Scientist: The target is the serine-protein kinase RsbW from Tissierellia, possibly just one domain of it: MNDKIELKLPSKPEYISLIRLTASSIANNIDLNVDEIEDIKVCISEACINVLNFADTEEINVLFNLKEDGIYIEIKDVLEDIPEDVEHSKQGIMGLLIINSLMDSVEFKDSHIIMIKYI

The starting binder is a 68-residue minibinder: MIKYSKEKVAIAYRLVRRLENGRDIEETVEELKENVASDPAFRELLKPLKEHTDNEKVKKVLEEILKQ

Co-folded model of the target and the binder:
Amino acid sequence: MNDKIELKLPSKPEYISLIRLTASSIANNIDLNVDEIEDIKVCISEACINVLNFADTEEINVLFNLKEDGIYIEIKDVLEDIPEDVEHSKQGIMGLLIINSLMDSVEFKDSHIIMIKYI
Amino acid sequence: MIKYSKEKVAIAYRLVRRLENGRDIEETVEELKENVASDPAFRELLKPLKEHTDNEKVKKVLEEILKQ
Repeated sequence: MNDKIELKLPSKPEYISLIRLTASSIANNIDLNVDEIEDIKVCISEACINVLNFADTEEINVLFNLKEDGIYIEIKDVLEDIPEDVEHSKQGIMGLLIINSLMDSVEFKDSHIIMIKYI
Repeated sequence: MIKYSKEKVAIAYRLVRRLENGRDIEETVEELKENVASDPAFRELLKPLKEHTDNEKVKKVLEEILKQ
């Protein structure tokens, strides 16, 4: 399996729920339990909020890649090094801690976060 | 200096999420209290987690737990 699903949405908070619904629909087709699916949805929300708060972009870009060993989620324009003295910095730092704790692998590459949940 | 392990963040966050979902509320509150009482790092982690949630009922519960 190597199915790819790409979402390109306006950078607005009301579209985060659509991304979560898409993730839930995709994840229900693989061998993940309810708690693991909820972890994925939360981490997607935290990454998208990072884009809304810290990225100078008009779009949220999400790529879901369903592989045999898991679900790989890439989100463009997620800021890893959040300055401590800006608005939303504490919320953003906590969001990255949550992502790093709930996902099996987290990597930042070319201004993308790559989050992996293995099956 | 208190450091947050991945496991500690995951445990704390999932307990808060259980409260948000209304699952096993009494058991979850007791587990949160036990961790706050026995683990200073857990207590310090729960403070920003309280501010992170959008759920006002959960925020109030966490405030009460942190008062102990």

Where do the two meet?

Colleague: On a mostly helical surface of the target, with an acidic stretch at D35, E38, D39 and E46 and a hydrophobic patch formed by V42, M94, L97, I98 and L102. The binder's first and third helices make most of the contacts. The structures and binding effects we discuss may be plausible, but all are computed and none is measured.

Scientist: What happens when the starting binder gets the substitutions Y13H and E31L?

Colleague: The modelled interface improves. In the first helix, Y13 lies against the target's V42, I98 and L102, and histidine keeps those neighbours with a smaller ring. Position 31, in the second helix, has no lasting target contact before or after. The smaller ring may fit more easily, but the contacts don't explain the gain. Both substitutions are carried forward.

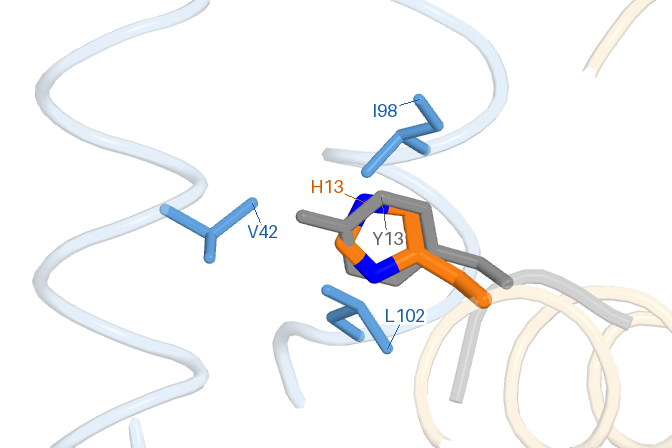
Y13H beside the target's V42, I98 and L102, with the old side chain gray, the new one orange and target residues blue. Throughout, dashed lines are the polar contacts of just the one model drawn; only those that persist from model to model count as bonds in the text.

Scientist: And adding Y4W and R17T?

Colleague: That pair is expected to enhance affinity. Tryptophan at loop position 4 rests on the target's L97, as tyrosine does, but offers a broader nonpolar face. In the first helix, R17 has a salt bridge to the target's D39 and a hydrogen bond to the D35 backbone. Threonine loses both while still touching E38, and the binder's N21 gains a hydrogen bond to E38. The shorter side chain may let the helix settle differently, though either substitution could be responsible. Both stay.

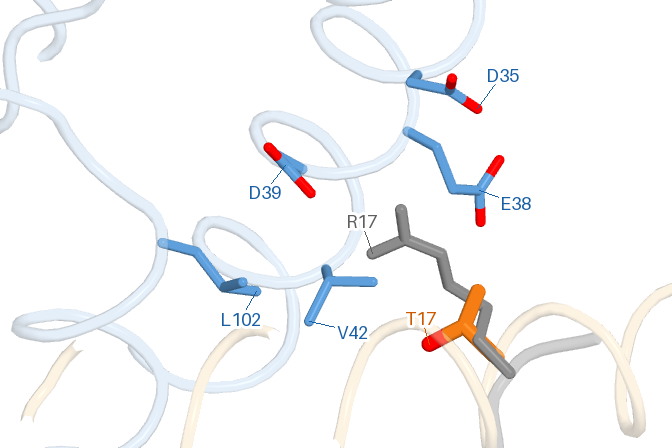
R17T with the target's D35, E38, D39, V42 and L102.

Scientist: What about K6M with H52Q?

Colleague: This variant is predicted to bind much worse. In the best design so far, K6 in the first helix touches the target's S101, while H52 in the third helix hydrogen-bonds to E46 and nestles against Q91 and M94. The variant has no reliable bound arrangement, so its contacts can't be read. Glutamine can form hydrogen bonds, but perhaps it can't reproduce the ring's geometry. K6M may contribute too, and neither is kept.

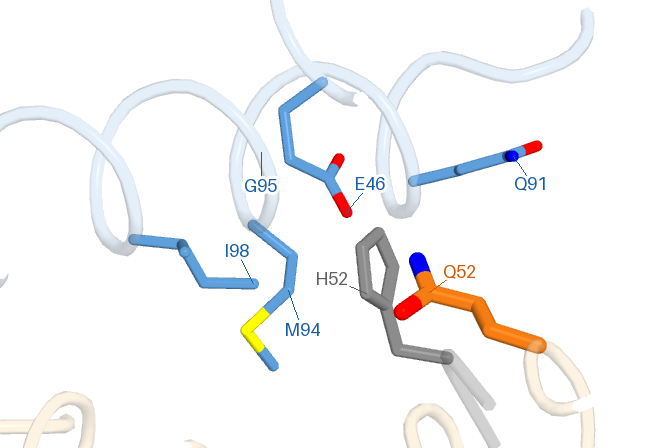
H52Q among the target's E46, Q91, M94, G95 and I98.

Scientist: How do R23F and P48R fare?

Colleague: They are predicted to be very harmful, and both are dropped. The binder's R23, in a loop, forms a salt bridge with the target's D35, which phenylalanine cannot do. P48, in the third helix, sits on the target's M94, and arginine would bring a long, charged side chain to that nonpolar contact. Either could matter, but the variant's placement is too uncertain to say.

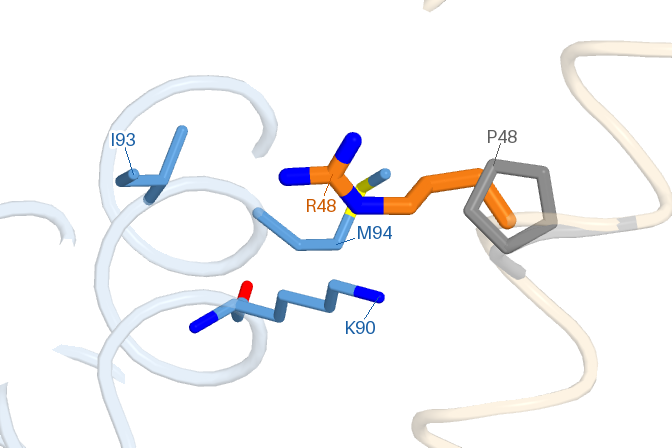
P48R near the target's K90, I93 and M94, with the variant laid onto the earlier design's pose.

Scientist: Suppose we make H13A and D54Q.

Colleague: The variant is predicted to bind better. H13 touches the target's V42 and I98, and alanine keeps only I98. However, the binder's V9 now reaches I98 and its T17 reaches V42, which suggests that removing the ring lets the first helix lie closer. At loop position 54, aspartate has no persistent contact, while glutamine grazes the target's Q91. Losing a negative charge might also help near an acidic surface, so the credit can't be divided. This becomes the best design so far.

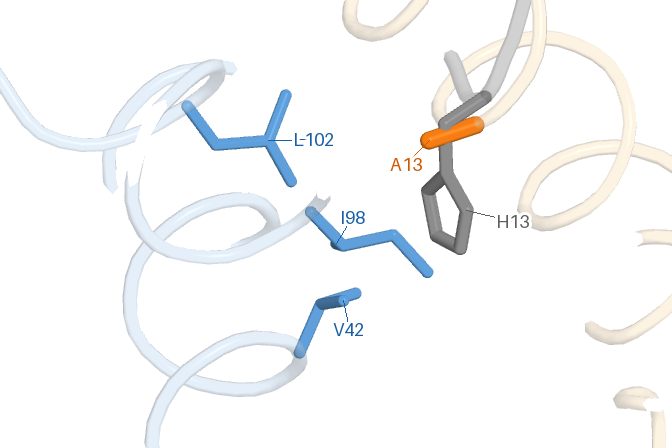
H13A with the target's V42, I98 and L102.

Scientist: What do K3N and K33R do?

Colleague: They are predicted to be harmless, with no gain. Binder position 3 is in the opening loop and 33 is in the second helix, and neither engages the target before or after. Both remain polar, and the best design so far stands.

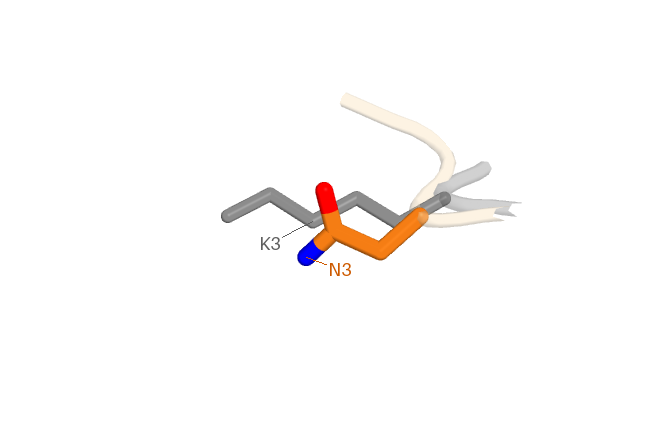
K3N, with no target residue close enough to be drawn.

Scientist: And K3N paired with S38A?

Colleague: Predicted binding is about the same. The binder's S38 is in the second helix, where alanine should be comfortable, but like position 3 it stays clear of the target with either side chain. Neither substitution is adopted.

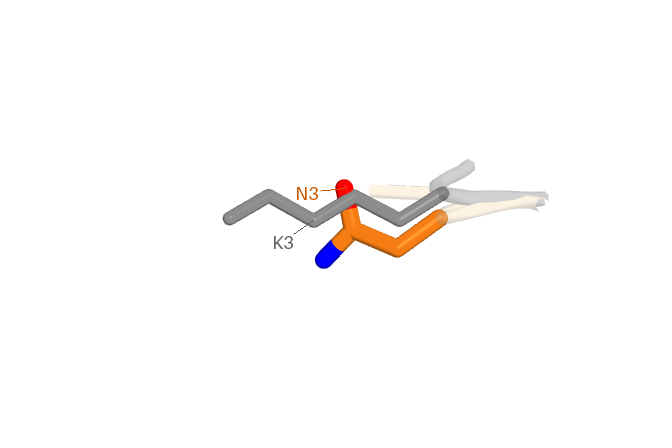
K3N, without any target residue near enough to show.

Scientist: How about A12G and N55T?

Colleague: The modelled interface is essentially unchanged. Glycine can loosen a helix, but no cost shows at binder position 12, which makes no regular target contact despite being in the first helix. Loop position 55 makes none as asparagine or threonine. The pair is set aside.

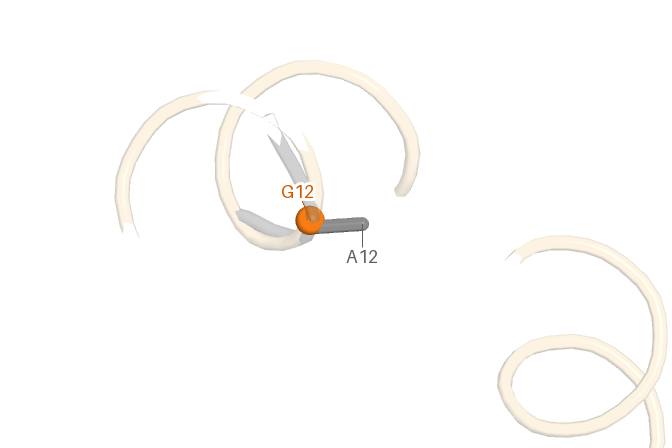
A12G, with no target residue within drawing range.

Scientist: What comes of H52A and Q54L?

Colleague: The modelled interface deteriorates sharply. Alanine at 52 still touches the target's Q91 and M94, but loses histidine's hydrogen bond and packing with E46. Leucine at 54 trades a faint contact with Q91 for an equally faint one with the target's I49. The binder's L45 gains contact with M94, and its R14 is no longer near the like-charged K117 of the target, yet these don't compensate. The lost hydrogen bond is the likeliest cause, and both substitutions are discarded.

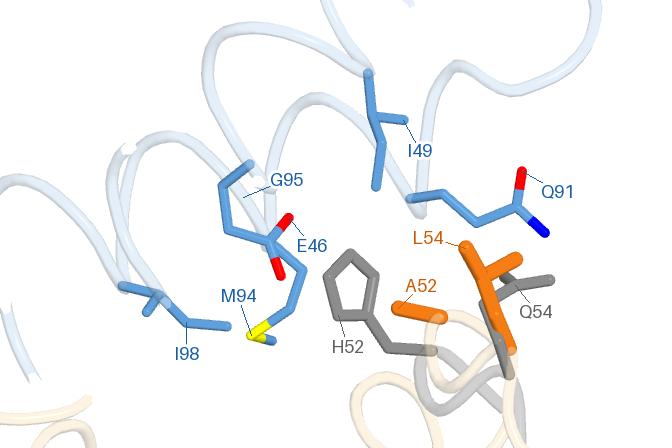
H52A and Q54L with the target's E46, I49, Q91, M94, G95 and I98.

Scientist: And A13L together with H52L?

Colleague: That is expected to reduce affinity greatly, so neither is kept. No dependable bound structure emerges. Leucine at 52 cannot hydrogen-bond to the target's E46. At 13 it might crowd the target's I98, where alanine now sits, although earlier designs accommodate tyrosine and histidine there, so bulk alone is a doubtful explanation.

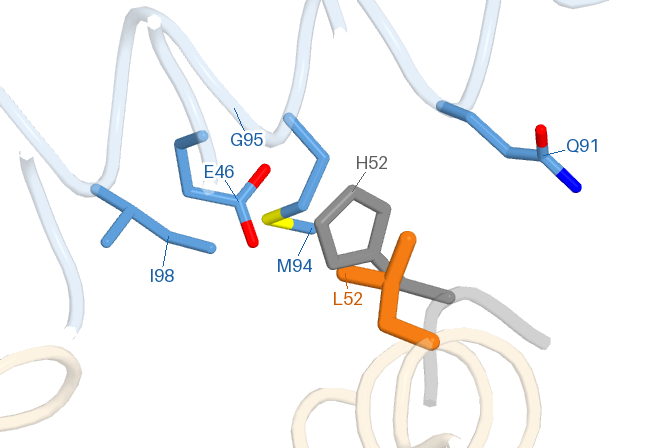
H52L surrounded by the target's E46, Q91, M94, G95 and I98.

Scientist: What if H52L comes with V9M?

Colleague: This one is also predicted to bind far worse. Methionine at 9 retains valine's contacts with the target's L97, I98 and S101 and extends to M94. The binder's W4 also reaches M94, and its L49 reaches I98. But L52 touches only Q91, having lost E46 and M94. I infer that extra hydrophobic contact doesn't replace what histidine supplies, though V9M isn't judged alone. We keep V9 and H52.

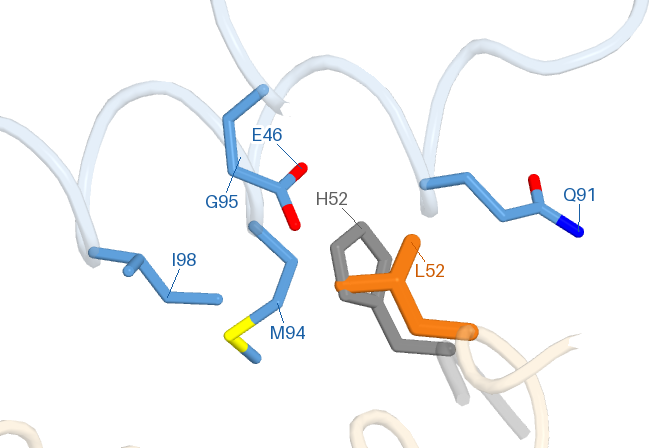
H52L with the target's E46, Q91, M94, G95 and I98.

Scientist: What is the effect of M1S and S38A?

Colleague: Expected affinity hardly moves. Serine makes the binder's N-terminus more polar and alanine makes its second helix a little less so, but neither position holds onto the target, old or new. Nothing is carried forward.

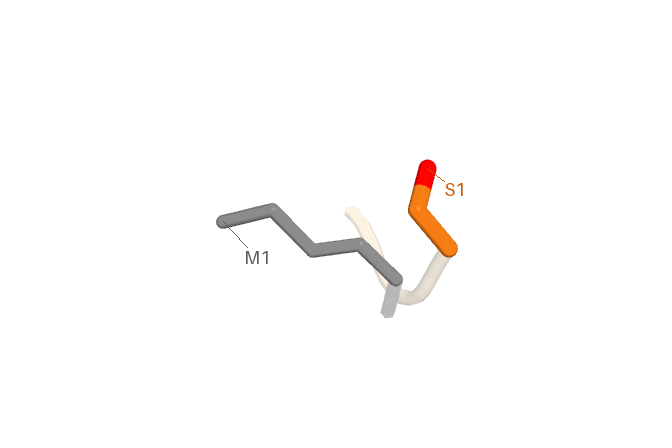
M1S, with no target residue close enough to appear.

Scientist: And M1S with E56Q?

Colleague: The pair is predicted to be harmless, without being helpful. E56Q removes a negative charge from the binder's fourth helix. Both positions remain off the interface, which may be why it makes no difference, and the design stays as it is.

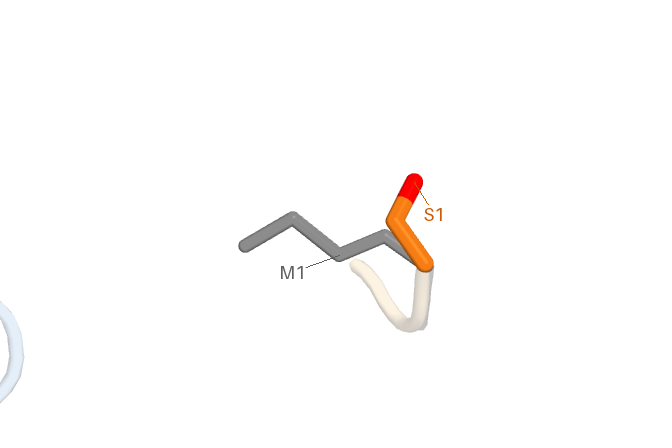
M1S, shown without target residues because none is nearby.

Scientist: How does the binder take P48A and K50R?

Colleague: It is predicted to bind about as well as before. Both are in the third helix. Alanine only brushes the target's M94, where proline makes fuller contact, and position 50 has no stable target contact as lysine or arginine. The proline's packing seems dispensable, but there is no gain to keep.

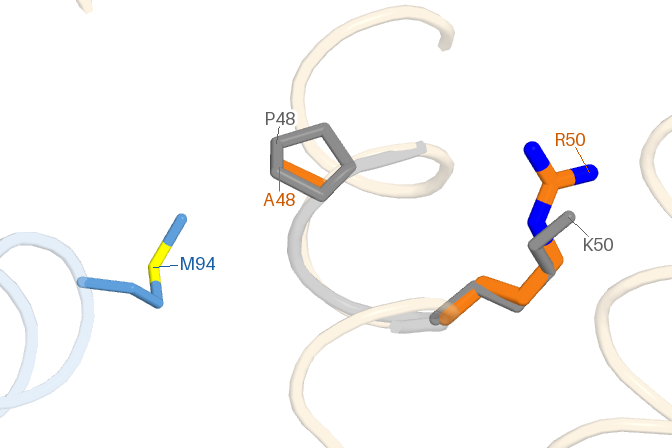
P48A and K50R with the target's M94.

Scientist: And P48A alongside S38A?

Colleague: The modelled interface holds level. Again the binder's A48 just skims the target's M94, and position 38 stays out of contact. This supports the idea that a small nonpolar residue suffices at 48. The best design so far is unchanged.

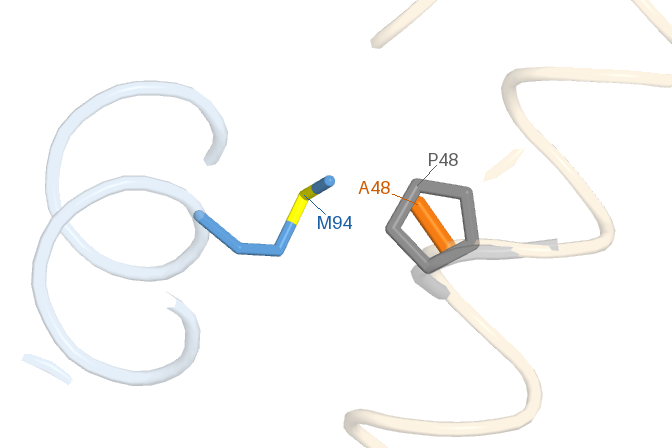
P48A next to the target's M94.

Scientist: What about N21M and L45D?

Colleague: They are expected to reduce affinity substantially. Methionine at 21, in the first helix, touches the target's E38 but cannot keep asparagine's hydrogen bond. In the third helix, L45 lightly touches the target's M94, and aspartate loses that contact while adding a charge near nonpolar surface. The binder's L49 gains I98, but V9 and A13 both lose it, and T17 loses E38. The first helix appears less well seated, through either substitution or both, and the pair is dropped.

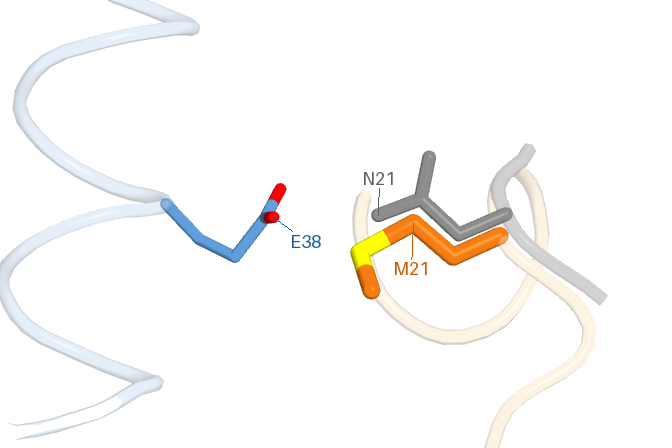
N21M beside the target's E38.

Scientist: What do K8M and E56Q give?

Colleague: No appreciable change in predicted binding. They remove opposite charges from the binder's first and fourth helices, at positions that engage the target neither before nor after. They aren't retained.

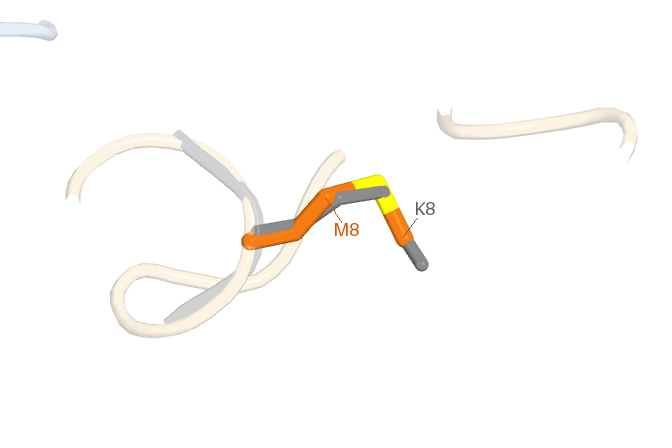
K8M, with no target residue near enough to draw.

Scientist: And R14F with L49K?

Colleague: That combination is predicted to be severely harmful. R14, in the first helix, forms a salt bridge with the target's D39 and rests on L102, although it is also near the positive K117. Phenylalanine removes that possible repulsion but forfeits the salt bridge. Lysine at 49, in the third helix, puts a charge where leucine meets the target's M94. With no trustworthy placement for the variant, both explanations remain guesses. R14 and L49 stay.

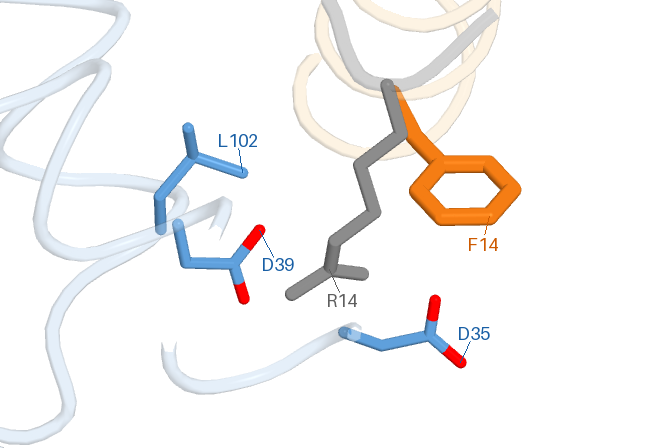
R14F near the target's D35, D39 and L102, with the variant laid onto the earlier design's pose.

Scientist: How do L45R and H52N turn out?

Colleague: The modelled interface deteriorates badly. R45 loses leucine's slight contact with the target's M94, and N52 lies against I93 and M94 with no hydrogen bond to E46. The whole binder shifts. Its K6 gains a hydrogen bond to the target's N100 backbone, A13 meets L102, and R23 forms a salt bridge with E38. Meanwhile W4 leaves L97, V9 leaves I98 and A10 leaves S101. Losing the link to E46 may allow that slide, though the new charge at 45 could too. Neither is kept.

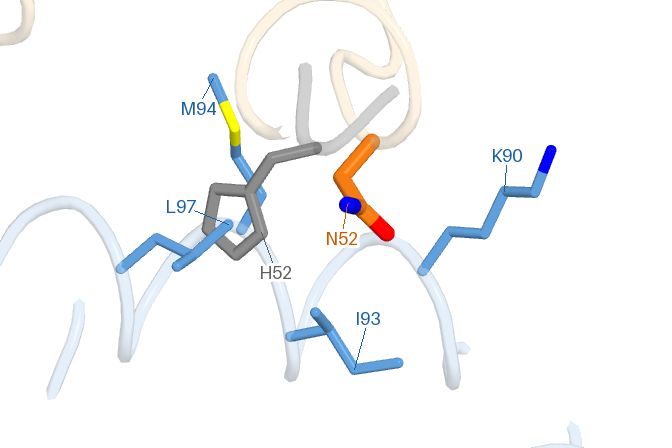
H52N with the target's K90, I93, M94 and L97, with the old binder laid onto the new pose.

Scientist: Which design is best overall?

Colleague: The one carrying Y4W, Y13A, R17T, E31L and D54Q relative to the start. It is predicted to bind far better, and its interface is modelled with confidence: MIKWSKEKVAIAARLVTRLENGRDIEETVELLKENVASDPAFRELLKPLKEHTQNEKVKKVLEEILKQ

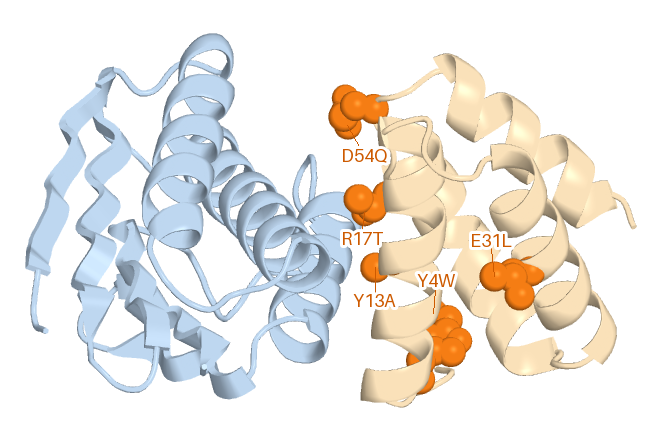
The final complex, with the target pale blue, the binder pale orange and the side chains that differ from the start as orange spheres.

Scientist: So what does this target want from a binder?

Colleague: The predictions favor a closely fitting first helix, with small side chains at binder positions 9, 10, 13 and 17 against the target's L97, I98, S101 and V42. An aromatic residue at 4 covers L97, and K6 rests by S101. Along the acidic stretch, they favor R14 pairing with the target's D39, R23 with D35, and N21 hydrogen-bonding to E38, although the arginine at 17 can be spared. Around the target's M94, they favor nonpolar residues at binder positions 45, 48 and 49, with proline or alanine serving at 48.

The most consistent signal is histidine at 52, bonded to the target's E46, since every variant replacing it is predicted to bind far worse. The predictions argue against losing that bond, putting charges beside M94, or making 14, 21 or 23 hydrophobic. Because the substitutions come in pairs, these individual assignments remain inferences, and changes made only away from the interface offer little predicted benefit.